Client: Which surface does this nanobody cover on its target, an ArsR family transcriptional regulator from Actinomycetes?

Consultant: A largely helical face and the adjoining strands and loops, mixing nonpolar patches with several arginines. Structures and binding outcomes here are all computed, not measured.

Client: I number both chains sequentially, without an antibody scheme.

Target: MVDVFRALDDETRRLILDGLAERDGQTLFEICTMLTTRHGVGSSRQAISQHLAVLEDAGLVASERRGRTKVHHFNREPLAAIARRWPLTEEKPP

Starting binder: QVQLQESGGGLVQAGGSLRLSCAASGRISDDSSMGWYRQAPGKERELVATIFPSGYELYADSVRGRFTIARDNAKNTVYLQMNSLNPEDTAVYYCNAHEEYLDDPEFDDYWGQGTQVTVSS

Computed backbone of the complex, before any changes:
């Protein structure tokens, strides 16, 4: 299993998550197209596929079959676990 | 075999409008994406607009608000309405259709031969 922190330590992978946060459930082509068009990222389809595999192994992305295609979803649970470990605001007992 | 044929290009003055059409022959899945790319002399081909199977439309920042993509699945055709044209829009415009497959690194990419759009100042 790839560590969440290692998975987040890449600008392209963070841009992928930003894109999925804005519009969830994208195919590989949709992600590649978004990256090129909005961020000027010229990485190959194969390179983006490898980034998605790293994110999926870290639990940050889940894939799903939709008809004849595969779509990718942002799974925020690993980030929620980080936020619970180091909260943005002090949590107090009831 | 899918073939794409663009039409509607030409010469137009700045501030003018053009509507590009792209008719596909052969079968293209409803799960395909269709779109428009352009290439100006000495520049790389760039995305102008694409419409994804969900109906979501993605535009290059340079054309947002001026261009509108539309798809008619019954006619197997995609359109690009281009308004408020300026000389920097001068390019060869290419129609594209992209089909992806589940668990297959393969995909099909279809391109038209291009149509020239020239915007005079």

Does F52A make a better or a worse binder?

Consultant: A far worse one, by prediction. The binder's F52, in CDR2, lies against the target's R23, F29, E30 and T33. With alanine, no reliable bound arrangement emerges, suggesting that the ring fills space a methyl group cannot.

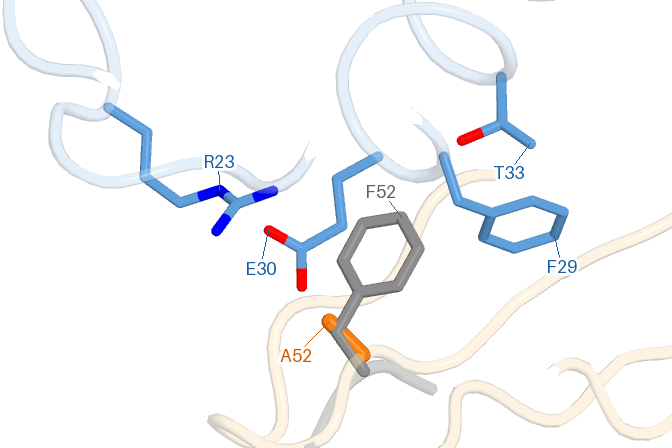
F52A beside target R23, F29, E30 and T33, with the old side chain gray, the new one orange and target residues blue. Only one of the repeated predictions is pictured each time, with dashes for its possible hydrogen bonds; the discussion ignores those that don't recur across predictions.

Client: If S29G/H98I/D103Y were the only difference from the baseline, would binding stay the same?

Consultant: Yes, it is predicted to stay about level, so the baseline stands. In CDR1, glycine gives up a hydrogen bond to target R68. In CDR3, isoleucine meets target F29 as histidine does, and Y103 finds no lasting partner. Together, the edits seem tolerated.

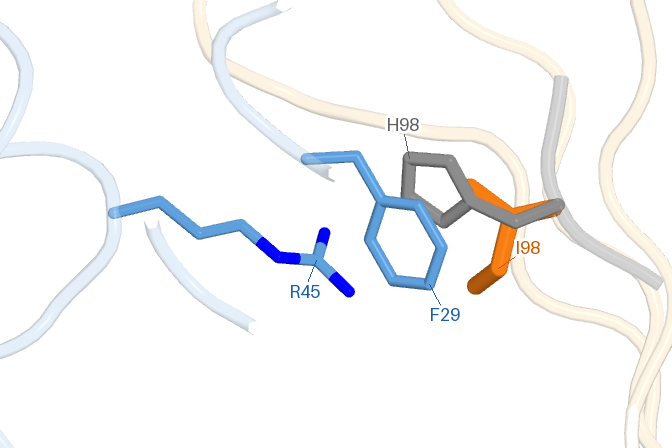
H98I with target F29 and R45.

Client: What is the expected outcome of F52W/Y56F?

Consultant: Greatly diminished predicted binding, with no trustworthy pose. Tryptophan may be too bulky for the site F52 occupies, while Y56F removes the hydroxyl that hydrogen-bonds to target R38. Either could be responsible.

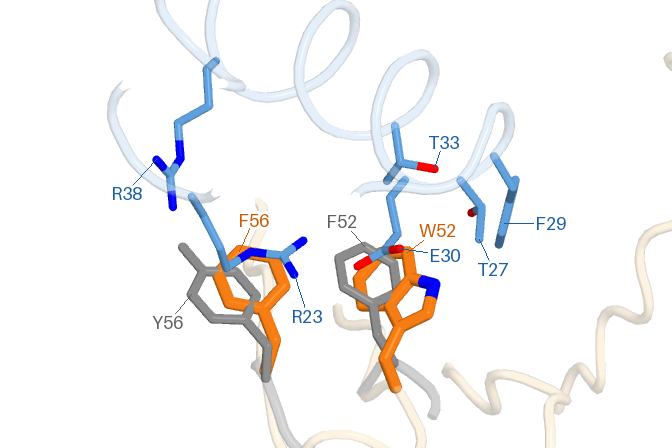
F52W/Y56F near target R23, F29, E30, T33 and R38.

Client: What would L102W/D104E do to binding strength?

Consultant: Strengthen it, the predictions say, so this candidate becomes the baseline. In CDR3, W102 keeps leucine's contacts with target R65 and K70 and its backbone hydrogen bond to R68, and also reaches E64. Whereas D104 has no stable partner, the longer E104 touches target L28, forms a salt bridge with K70, and hydrogen-bonds to H72 and, through backbone, R45. Extra reach plausibly helps at both positions, though the credit is shared.

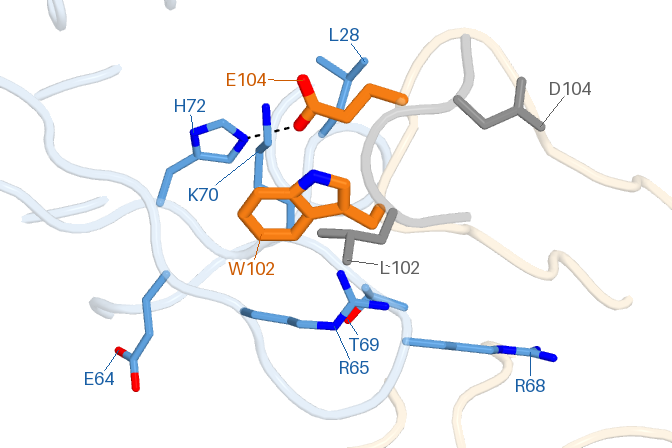
L102W/D104E among target L28, E64, R65, R68, K70 and H72.

Client: With H98F, does the binder become less sticky?

Consultant: No, about equally sticky in the model, and the baseline stays. Phenylalanine keeps the contact with target F29 and adds R45, without evident benefit.

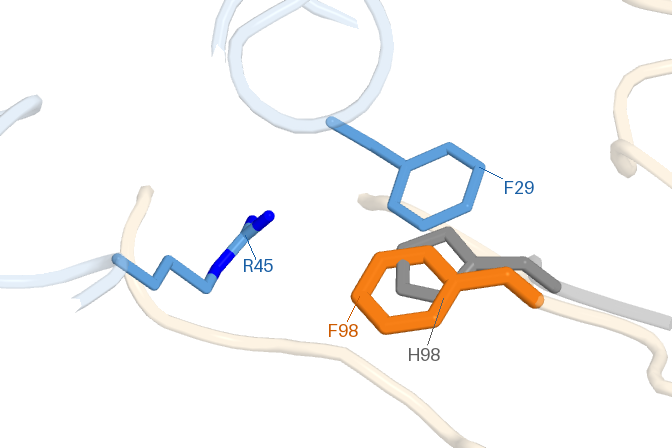
H98F beside target F29 and R45.

Client: Is L58S/W102D a better or a worse binder?

Consultant: Much worse, as modelled. In CDR2, L58 rests against target T33, T37 and R38; serine offers only a hydrogen bond to T37. D102 gains a salt bridge with target R65 but loses E64, and the binder's E100 loses its salt bridge to target R45. The new polar bonds apparently cannot replace the lost nonpolar surface.

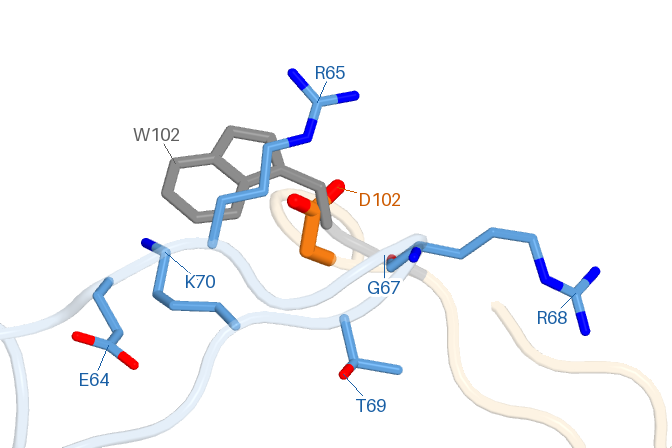
W102D near target E64, R65, R68, T69 and K70.

Client: Would binding stay the same with Y59H alone?

Consultant: Yes, roughly the same by prediction, leaving the baseline unchanged. Y59, in CDR2, only grazes target T37 and R38. H59 makes a backbone hydrogen bond to R38, which needs no particular side chain.

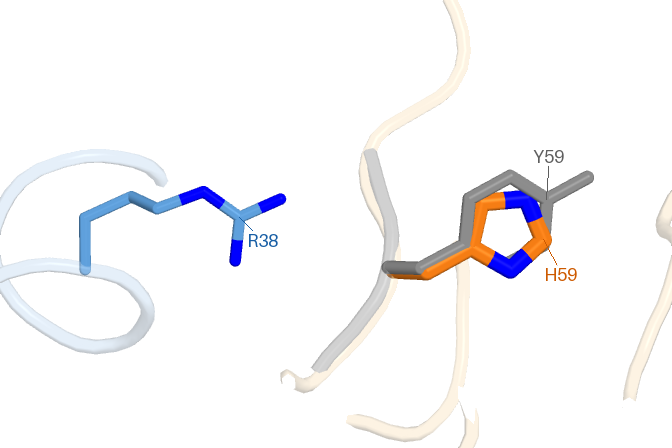
Y59H with target R38.

Client: What should I expect from L58V/Y101V/E104Q?

Consultant: Sharply diminished predicted binding. V58 no longer reaches target R38, V101 nearly lets go of R68, and neutral Q104 holds none of glutamate's contacts, including the K70 salt bridge. The binder's E100 also loses its pairing with R45. Shorter side chains and lost charge may all contribute.

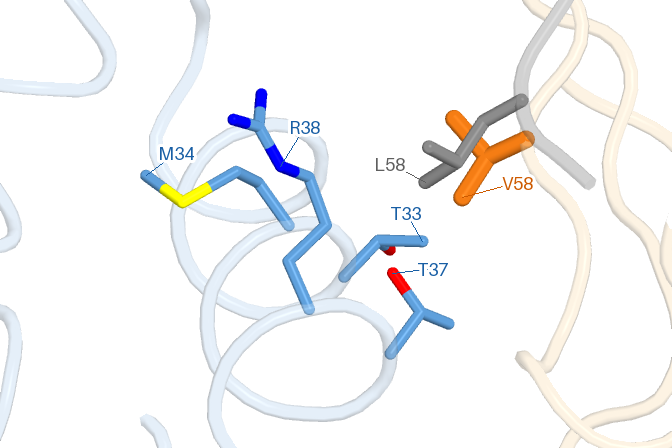
L58V facing target T33, M34, T37 and R38.

Client: How would L58I/F107M affect binding strength?

Consultant: It is predicted to weaken it greatly. I58 gains target M34 but loses R38, while M107, in CDR3, keeps R45 and adds L28. Meanwhile, binder E100 loses its R45 salt bridge, and E104 its packing against L28 and K70. These conservative edits may unsettle CDR3, though neither is isolated.

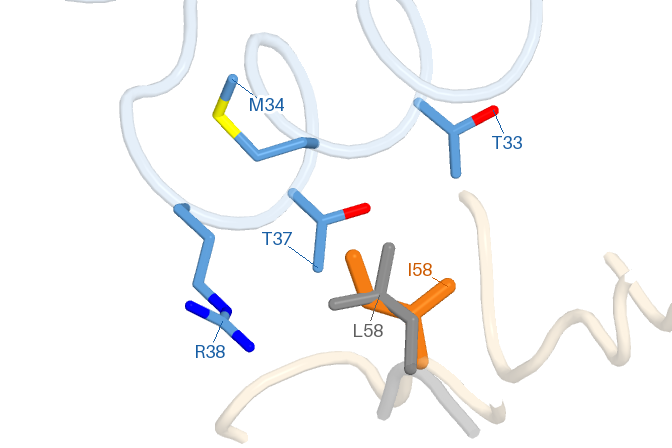
L58I facing target T33, M34, T37 and R38.

Client: Does L58F make the binder less sticky?

Consultant: No, stickier in the model, and it becomes the baseline. Phenylalanine retains target T33, T37 and R38 and adds M34, although binder E104 loses its hydrogen bond to H72. The broad ring probably covers this stretch of helix more fully than leucine, serine, valine or isoleucine.

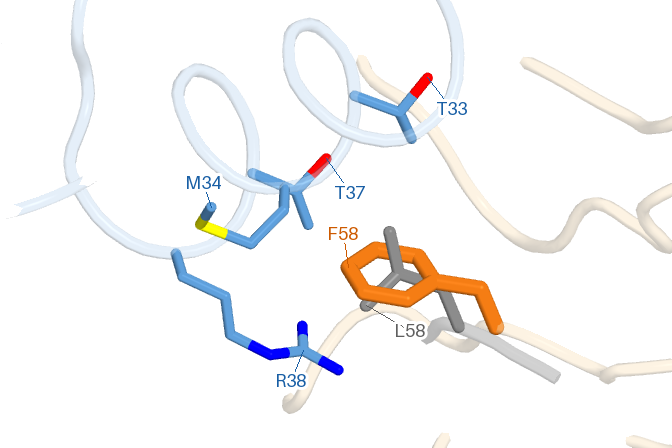
L58F facing target T33, M34, T37 and R38.

Client: Does S29N/E100F give a better or a worse binder?

Consultant: The prediction is far worse. E100, in CDR3, hydrogen-bonds to target T27 and the backbone of F29, and pairs with R45. Phenylalanine touches F29 and T69 but can form none of those bonds. Closer contact between N29 and target R68, and a new salt bridge from binder D109 to R45, apparently fail to compensate.

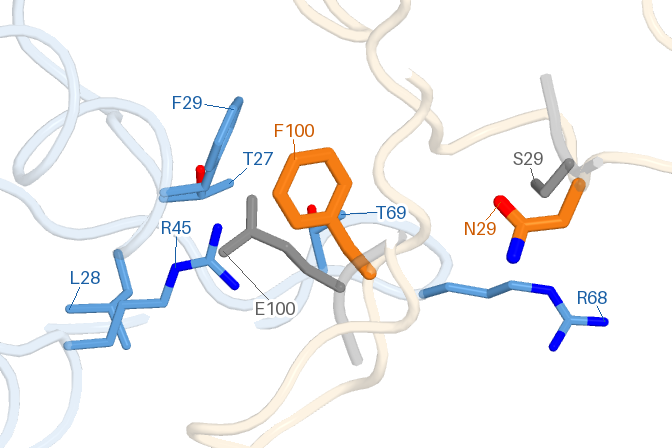
S29N/E100F near target T27, F29, R45, R68 and T69.

Client: If S33N were the only difference, would binding stay the same?

Consultant: Yes, computed binding is comparable, so the baseline holds. Serine and asparagine at this CDR1 position both touch target F29, and either small polar residue seems adequate.

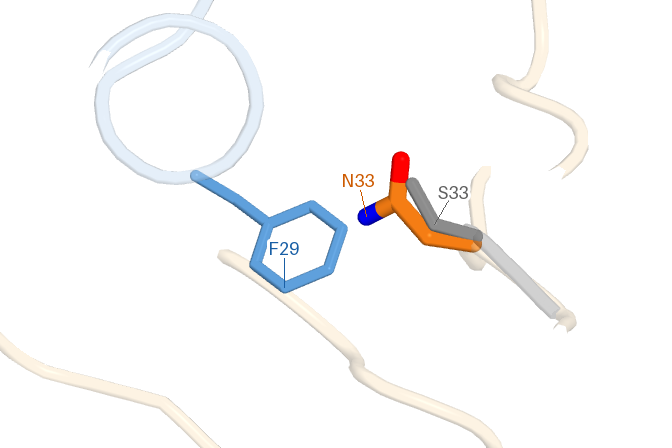
S33N beside target F29.

Client: What is the expected outcome of N96G?

Consultant: Diminished binding is predicted. N96, at the base of CDR3, only brushes target F29, so its direct contact explains little. With glycine, binder E100 loses its R45 salt bridge, perhaps because the loop is less well supported.

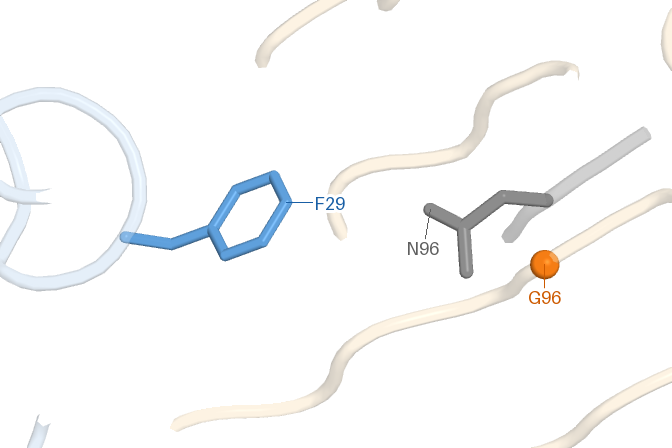
N96G near target F29.

Client: What would D31Q/E100V/F107Q do to binding strength?

Consultant: Weaken it severely, according to the model. Q31, in CDR1, settles against target R68, but V100 touches only T69, and Q107 nearly loses R45. Binder D109 again pairs with R45 without rescuing the design. Losing glutamate's bonds is a likely cause, though the other edits may contribute.

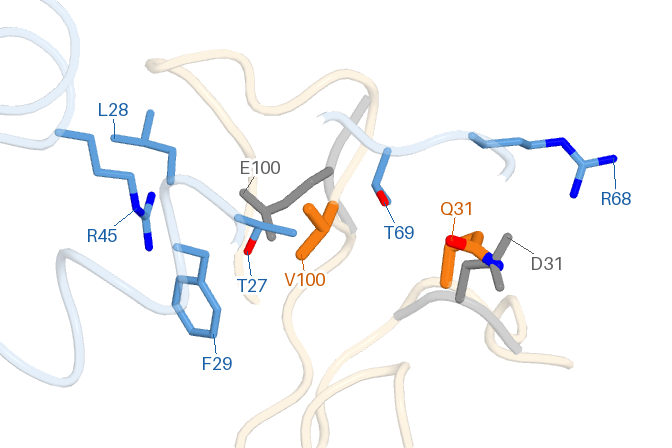
D31Q/E100V near target T27, F29, R45, R68 and T69.

Client: With Y59M, does the binder become less sticky?

Consultant: Yes, less sticky by prediction. The backbone hydrogen bond that Y59 makes to target R38 in this baseline disappears. Binder L47, F52 and F58 also lose contact with T37, R23 and T33, respectively. Since histidine is tolerated earlier, a ring here may help position its neighbors.

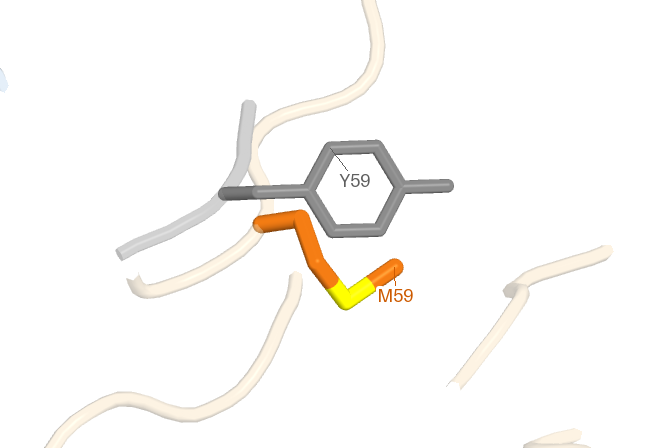
Y59M, with no target residue close enough to be drawn.

Client: Is S54A/H98V/P105L a better or a worse binder?

Consultant: A better one, as predicted, and it becomes the baseline. Position 54, in CDR2, stays clear of the target. V98 keeps target F29 but gives up histidine's hydrogen bond to R45. In CDR3, P105 only skims R45, whereas leucine lies against R45 and Q46. Binder E100 and E104 also gain hydrogen bonds. Leucine's added surface is a plausible reason, but is not isolated.

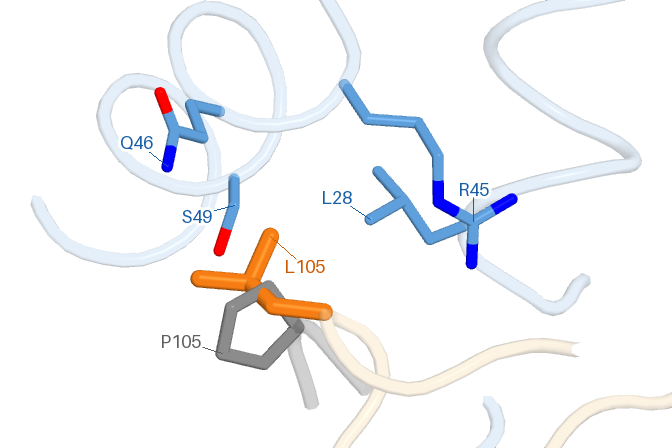
P105L near target L28, R45, Q46 and S49.

Client: Which design is best overall?

Consultant: That candidate, carrying S54A/L58F/H98V/L102W/D104E/P105L, is predicted to bind far better than the start.

Final binder: QVQLQESGGGLVQAGGSLRLSCAASGRISDDSSMGWYRQAPGKERELVATIFPAGYEFYADSVRGRFTIARDNAKNTVYLQMNSLNPEDTAVYYCNAVEEYWDELEFDDYWGQGTQVTVSS

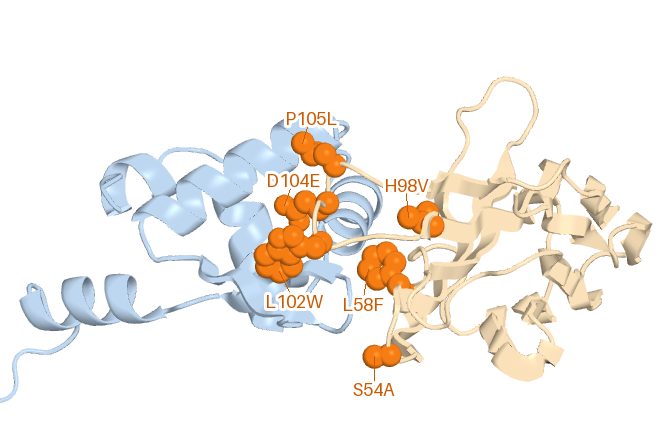
The final complex, with the target pale blue, the binder pale orange and side chains that differ from the start as orange spheres.

Client: What does this target want from a binder?

Consultant: The predictions favor phenylalanine at binder positions 52 and 58, covering the target helix from F29 to R38, supported by a ring at 59. In CDR3, they favor E100 bonded to target T27, F29 and R45, and N96 kept in place. With less certainty, because the edits come in groups, they favor W102 against target R65 and K70, E104 near L28 and H72, and L105 and F107 against R45. Binder positions 33 and 98 allow some variety.

They disfavor alanine at 52, glycine at 96 and methionine at 59. Combinations that enlarge 52, put small or beta-branched residues at 58, or remove the charge at 100 or 104 also fare poorly. Above all, avoid breaking the salt bridge between binder E100 and target R45, whose loss consistently accompanies weaker predicted binding.